Scientist: Which surface does this nanobody cover on its target, a phage protein from Eubacteriales?

The target sequence is MDKYDKELLKKIDSGEELTRSELCDIIFEFEIERKDGGNRRWSRSVTTISKIGDRYFSTTWEEGLTEYQENEYYYQPVEVEKKTYEKTITVNEWVPVNQESEDK

The starting nanobody is QVKLEESGGGLVQAGRSLRLSCAASEHLRSVGRLGWFRQAPGKERESVAVIRIYDGSISYADSVKGRFTISRDNAKKTLYLQMNSLKPEDTAVYYCAALRGRNTDLASWGQGTQVTVSS

Modelled complex:
């Protein structure tokens, strides 16, 4: 992890707001994953997962969808971790009545 | 997933110009960097020109600085490389790339277009 990365983490840990340039670095240079929200007429919400060293951050931003709509970076990164869990759901469905005898 | 397609390559005399185009299947506003790379026979692929999308900063390889110009047209979802004063040393396959993050695992590459500069 280089010097810039360490300084960026120190700034985040101190609670100091990142500049627009620093936000763009987190969003785009450290990206490992993104999830796009639904498109609006002029923009869409994007959530980017970034990795800096061994730590992960989620940053939500607005992507412009038209020639003249700029991206907007309203939110600071939030430190996150990946949680894995299993969920059991009951599924009900209607299926066609068919022949069970399948010559195999 | 972004699909990239290069065009505009060909055979050209030294000292002449070519303009390469790269068409994208979707808006490129959300990738971190867009660029042109090239690979000559028997050599490693090298960076030629790269735009950082979020601040518009541009970098060029020293060997092309002052001769090549990278640009883009967001409305057409197109990246360009204007290559002036071409030299035989510029002969290579030229690739368009959409680069997401520092890890090239997220990069999307075009198929490449051949540029051949005769003396």
């Amino acid at each position: 992890m280089d010097k810039y990365d360490k300084e960026l983490l120190k700034k985040i840990d101190s609670g100091e707001e990142l500049t627009r340039s620093e936000l763009c670095d987190i969003i785009f240079e450290f990206e490992i994953e993104r999830k796009d929200g639904g498109n609006r007429r002029w923009s869409r919400s994007v959530t980017t997962i970034s990795k800096i060293g061994d730590r992960y951050f989620s940053t939500t931003w607005e992507e412009g969808l038209t020639e003249y709509q700029e991206n907007e970076y309203y939110y600071q990164p939030v430190e996150v971790e990946k949680k894995t869990y299993e969920k059991t759901i009951t599924v009900n469905e209607w299926v066609p009545v068919n022949q069970e005898s399948e010559d195999k | 997933q972004v699909k990239l397609e290069e065009s505009g390559g060909g055979l050209v005399q030294a000292g002449r110009s070519l303009r390469l185009s790269c068409a994208a299947s979707e808006h490129l506003r959300s990738v971190g960097r867009l660029g042109w790379f090239r690979q000559a026979p028997g050599k490693e692929r090298e960076s030629v020109a790269v735009i950082r999308i979020y601040d518009g900063s541009i970098s060029y390889a020293d060997s092309v600085k002052g001769r090549f110009t990278i640009s883009r047209d967001n409305a057409k979802k197109t990246l360009y490389l204007q290559m002036n004063s071409l030299k035989p040393e510029d002969t290579a396959v030229y690739y368009c790339a959409a680069l997401r993050g520092r890890n090239t695992d997220l990069a999307s590459w075009g198929q490449g277009t051949q540029v051949t500069v005769s003396s």

Colleague: It covers a largely acidic patch, where a helical stretch bearing D25, F28 and E29 sits alongside strands carrying R34 and E63 and a loop around T66. The structures and binding changes here are all computed by a model, not measured. Numbering is sequential along each chain and follows no antibody scheme.

Scientist: What happens with the binder mutations S30->R and R102->K? In CDR1, S30 hydrogen-bonds to target R34 and E63. In CDR3, R102 forms a salt bridge with target D5, rests against E29 and F30, and pairs its backbone with that of E29.

Colleague: The variant scores below the starting design, which remains the running best. It has no reliable predicted pose, so the contacts offer no explanation, and neither mutation can be blamed alone.

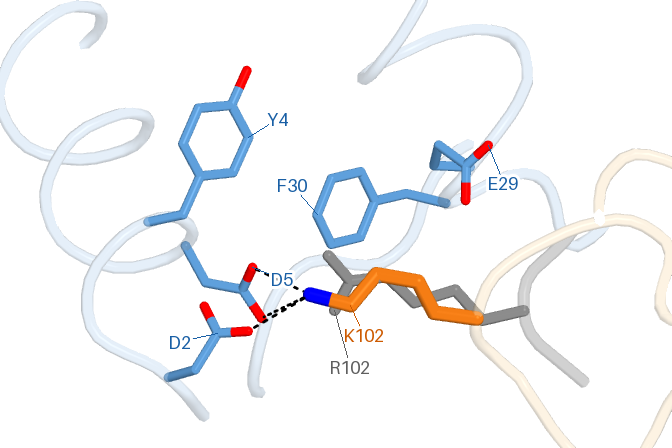
R102->K is shown near target D5, E29 and F30, with the old side chain gray, the new one orange and target residues blue. Throughout, dashed lines are the polar contacts of just the one model drawn; the description keeps to bonds found in a majority of the models.

Scientist: And R29->W? That CDR1 arginine hydrogen-bonds to the backbone of target T66.

Colleague: It is predicted to be tolerated, scoring about level, and is not carried forward. Tryptophan lies against target T66 and E67, so the new packing may offset the lost hydrogen bond.

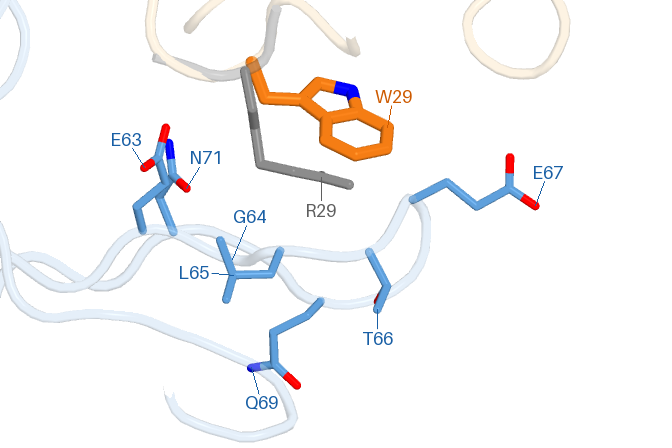
R29->W is shown beside target L65, T66 and E67.

Scientist: Take R29->Q, S30->K and Y54->P together. Besides those CDR1 hydrogen bonds, this involves Y54 in CDR2, which sits against target C24 and F28 and hydrogen-bonds to D25 and E29.

Colleague: That variant is predicted to bind more weakly than the running best. Its placement is uncertain. Proline removes the aromatic ring and constrains the backbone, a plausible cost, though the three effects cannot be separated.

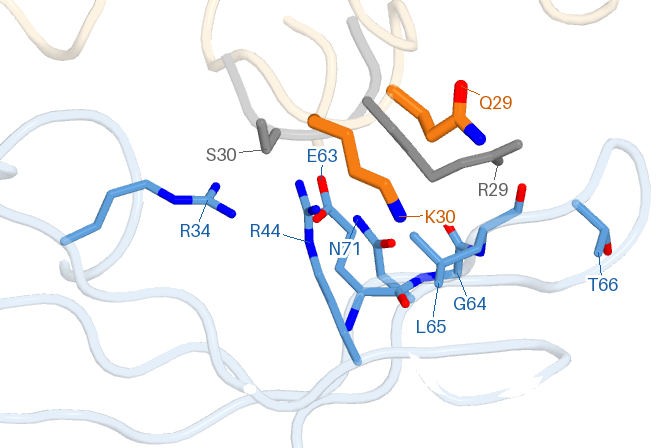
S30->K and R29->Q are overlaid on the earlier design's pose, near target R34, E63 and T66.

Scientist: How about R29->N, S30->Y and R102->H? The old side chains reach target T66, the R34 and E63 pair, and D5, respectively.

Colleague: The combination comes out far behind in the prediction, with no dependable pose. Asparagine and a mostly neutral histidine replace two long, positive side chains, which may suit an acidic surface poorly, but the tyrosine could contribute too.

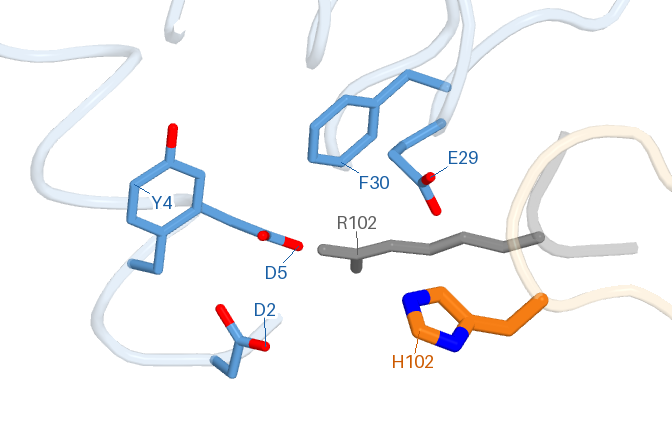
R102->H is overlaid on the earlier design's pose, near target D5, E29 and F30.

Scientist: What of S30->A, R33->A and G101->S? S30 bonds to target R34 and E63, binder R33 only grazes target E29, and G101 in CDR3 shares a backbone hydrogen bond with target F28.

Colleague: Together they are expected to reduce affinity greatly. The model settles on no clear arrangement. Losing a hydroxyl, losing a positive charge and adding a side chain where two backbones meet are all possible causes.

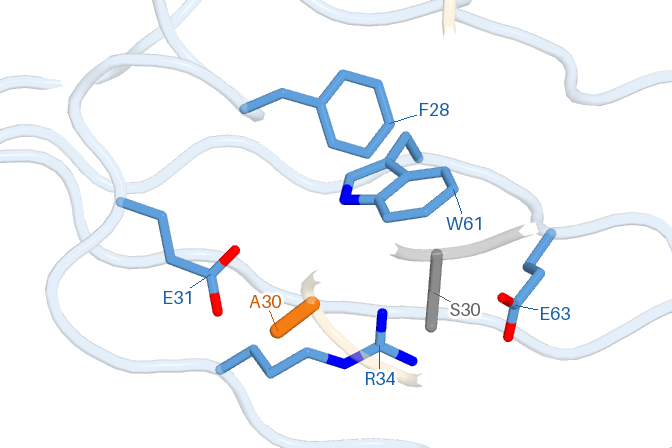
S30->A is overlaid on the earlier design's pose, near target R34, W61 and E63.

Scientist: Suppose the mutations are S30->T, Y54->F and G101->V. That involves the serine's bonds to target R34 and E63, the tyrosine's to D25 and E29, and the glycine's to F28.

Colleague: This scores far below the running best, and its contacts cannot be trusted. Phenylalanine lacks the hydroxyl that can bond to carboxylates, while threonine and valine branch close to the backbone. Any of these might disturb the fit.

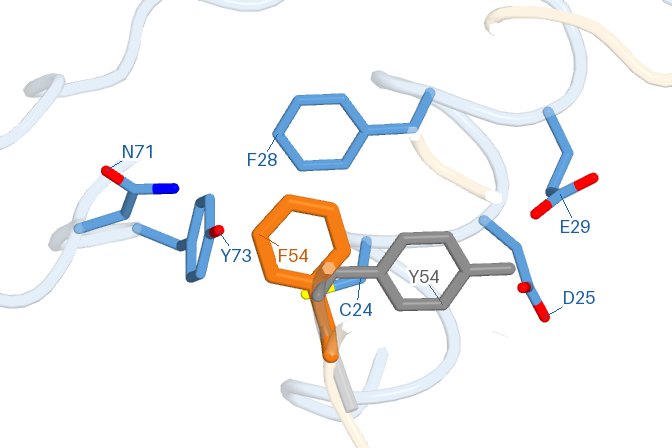
Y54->F is shown with target C24, D25, F28 and E29.

Scientist: Consider R52->K, R100->G and L106->F. In CDR2, R52 forms salt bridges with target D25 and E29. In CDR3, R100 pairs with target E31 while lying against the like-charged R34, and L106 touches target I32.

Colleague: The set is predicted to be damaging. No convincing pose emerges. Glycine cannot supply R100's salt bridge or side-chain packing, which may matter, but nothing isolates that mutation.

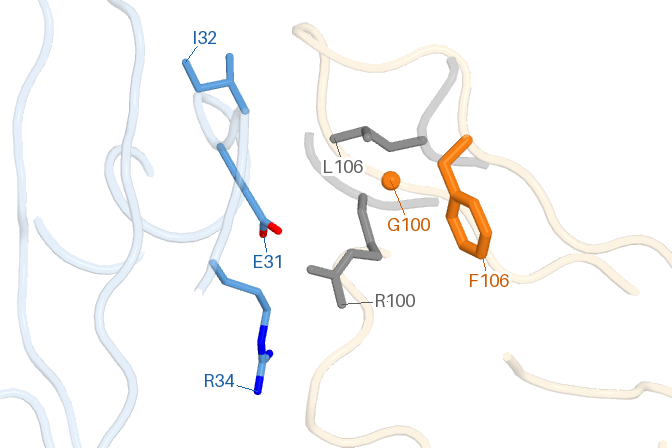
R100->G and L106->F are shown with target E31, I32 and R34.

Scientist: What does S30->W do alone, replacing the serine that bonds to target R34 and E63?

Colleague: Weaker binding is predicted, without a clear placement. A bulky, rigid ring probably struggles to reproduce the serine's polar contacts between those charged residues.

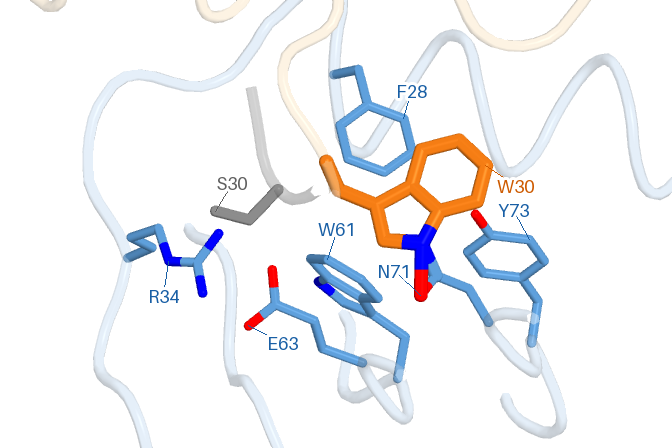
S30->W is shown among target F28, R34, W61 and E63.

Scientist: And G101->R alone, where the binder's backbone bonds to that of target F28?

Colleague: It falls far behind the running best in the prediction. The pose is unresolved, but variants with serine, valine and arginine here all score poorly. That suggests the close backbone approach needs glycine's small size or flexibility, even with acidic residues nearby.

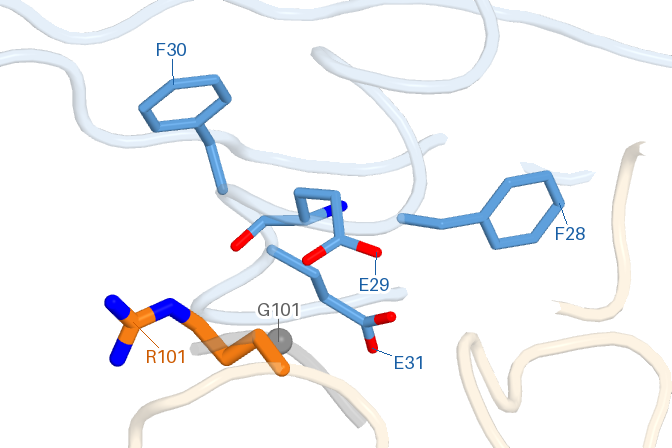
G101->R is overlaid on the earlier design's pose, beside target F28, E29, F30 and E31.

Scientist: How does S30->D fare, again at the serine bridging target R34 and E63?

Colleague: A large loss of affinity is expected. There is no trustworthy geometry to inspect, though repulsion from target E63 may outweigh any attraction to R34.

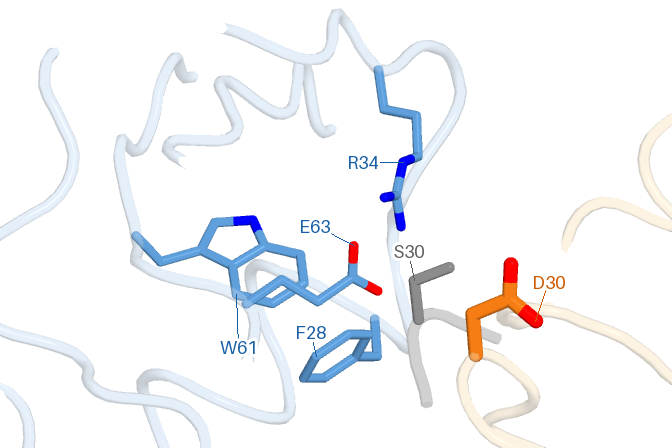
S30->D is shown with target R34, W61 and E63.

Scientist: What about G32->L? This CDR1 glycine makes only glancing contact with target F28.

Colleague: It is predicted to be very damaging, so the starting design is still the running best. The model cannot place the variant firmly. Leucine may crowd target F28 or distort CDR1, since a glycine can matter for the room it leaves.

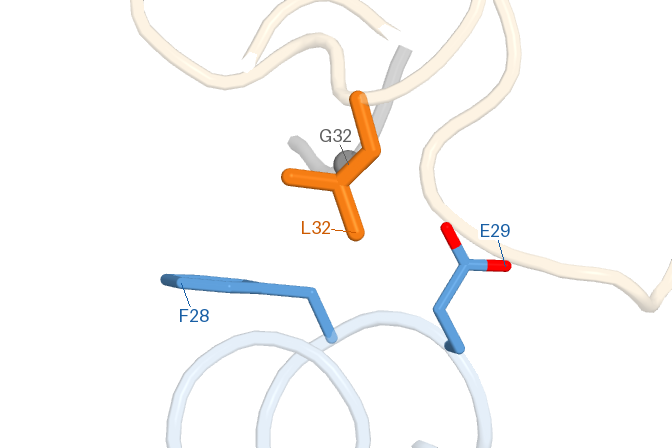
G32->L is shown beside target F28 and E29.

Scientist: Now take S30->R, S57->R and R102->K. S30 bonds to target R34 and E63, R102 contacts target D5, E29 and F30, and S57 in CDR2 has no consistent partner on the target.

Colleague: This variant scores above the starting design and becomes the running best, with all three mutations kept. Binder R30 forms salt bridges with target D36 and E63 and a backbone hydrogen bond to R34, despite the nearby positive charges of target R34 and R44. K102 keeps the backbone bond to target E29 and the contact with F30 but loses the D5 salt bridge. Elsewhere, binder E26 now pairs with target R44, though close to the acidic E63, and binder H27 rests on target L65.

Only S57->R separates this from the first variant, so it makes the difference in this background. Yet R57 has no steady target contact either. It might act through overall charge or loop shape, but the contacts don't say.

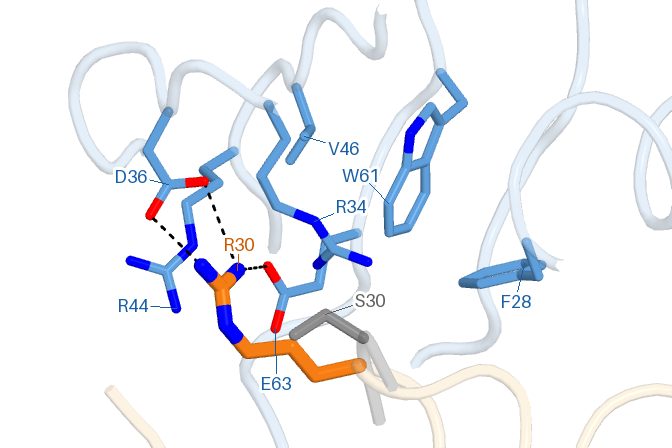
S30->R is shown with target R34, D36, R44 and E63.

Scientist: What follows from I53->T in CDR2 and D105->A in CDR3? Neither original residue keeps a contact with the target.

Colleague: The pair is expected to enhance affinity, and both join the running best. The new residues make no lasting contact either, leaving the gain unexplained. Removing a negative charge could help against an acidic target, but the credit cannot be divided.

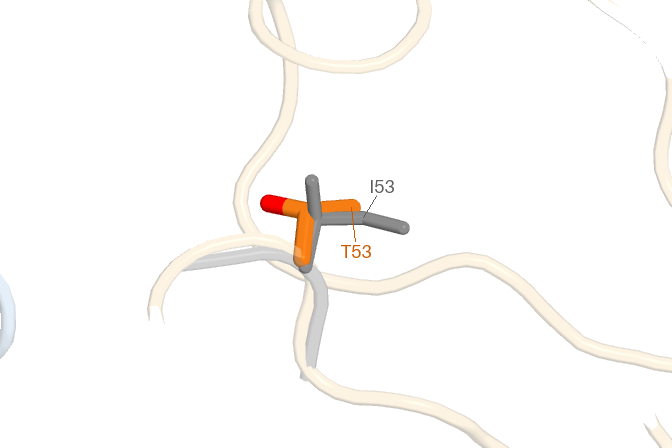
I53->T is shown, with no target residue close enough to be drawn.

Scientist: How do R29->L, Y54->K and R100->Q compare? In the running best, R29 hydrogen-bonds to the target backbone at G64, T66, E67 and Q69 and also contacts N71. Y54 meets target C24, D25 and F28, and R100 still pairs with target E31.

Colleague: Much weaker binding is predicted, so none is kept. The pose is indeterminate. Leucine's side chain cannot donate hydrogen bonds, lysine has no ring and glutamine has no charge, so each could give up something useful.

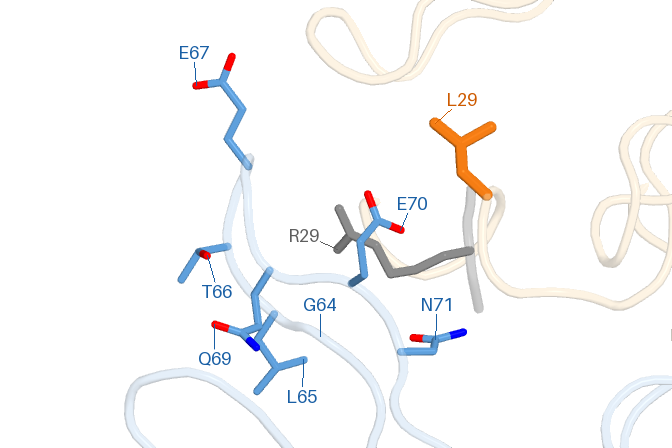
R29->L is overlaid on the earlier design's pose, near target G64, T66, E67, Q69 and N71.

Scientist: And Y54->L by itself? The tyrosine lies against target C24 and F28 and bonds to D25.

Colleague: That scores far below the running best and is dropped. Although no reliable structure results, hydrophobicity alone appears insufficient. The site probably favors a flat ring joined to a hydrogen-bond donor, which also fits the variants containing proline, phenylalanine or lysine here.

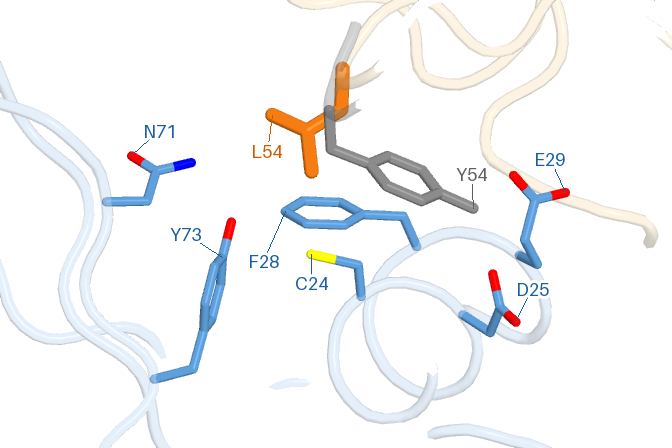
Y54->L is shown with target C24, D25 and F28.

Scientist: What about N103->G, at a CDR3 position with no persistent target contact?

Colleague: It comes out ahead in the prediction and becomes the running best. Glycine gains no steady contact that would account for this. It may let the loop bend more easily beside the backbone bonds made by binder G101 and K102.

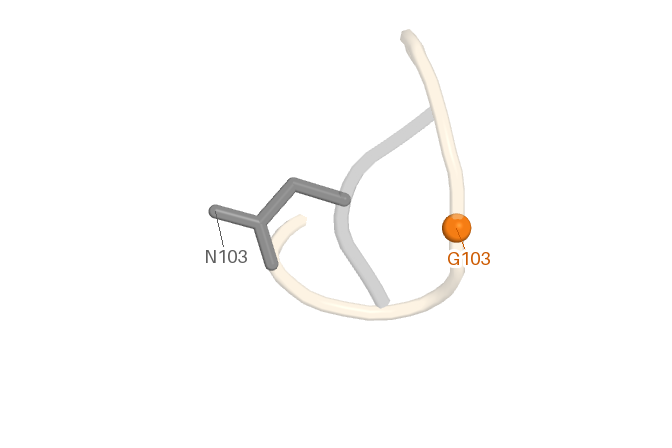
N103->G is shown, with no target residue near enough to appear.

Scientist: Which design is best overall?

Colleague: The one carrying S30->R, I53->T, S57->R, R102->K, N103->G and D105->A. It is predicted to bind far more tightly than the start, and its interface is modelled with confidence.

Its sequence is QVKLEESGGGLVQAGRSLRLSCAASEHLRRVGRLGWFRQAPGKERESVAVIRTYDGRISYADSVKGRFTISRDNAKKTLYLQMNSLKPEDTAVYYCAALRGKGTALASWGQGTQVTVSS

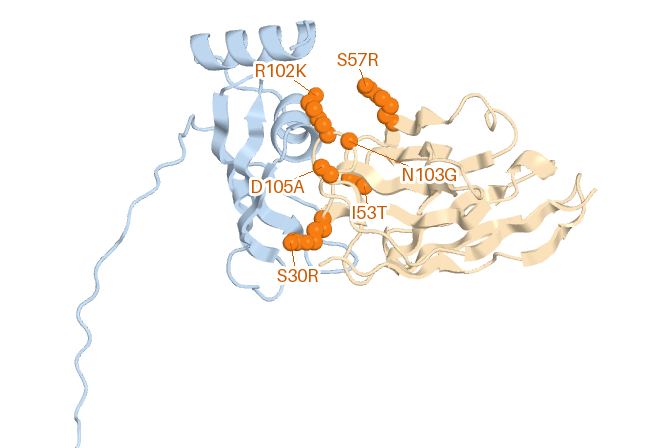
The whole final complex is shown with the target pale blue, the binder pale orange and the side chains that differ from the start as orange spheres.

Scientist: So what does this target want from a binder?

Colleague: The predictions favor positive side chains facing its acidic groups. Binder R30 pairs with target D36 and E63, binder R33 with E29, binder R52 with D25 and binder R100 with E31. Context matters, because R30 with K102 comes out ahead only alongside R57. Binder R29 hydrogen-bonds to the backbone of the target loop around T66, although tryptophan is tolerated there in the starting design.

Around target F28, they favor tyrosine at binder position 54 and glycine at 32 and 101, with G101 and K102 bonding backbone to backbone with the target. Binder L106 adds a hydrophobic contact with target I32. Positions without steady contacts count too: R57, G103 and the pair T53 and A105 all accompany predicted gains.

The predictions argue against aspartate or tryptophan at binder position 30, replacing Y54, and adding bulk at G32 or G101, where even a charge that suits the wider surface may not make up for a poor local fit.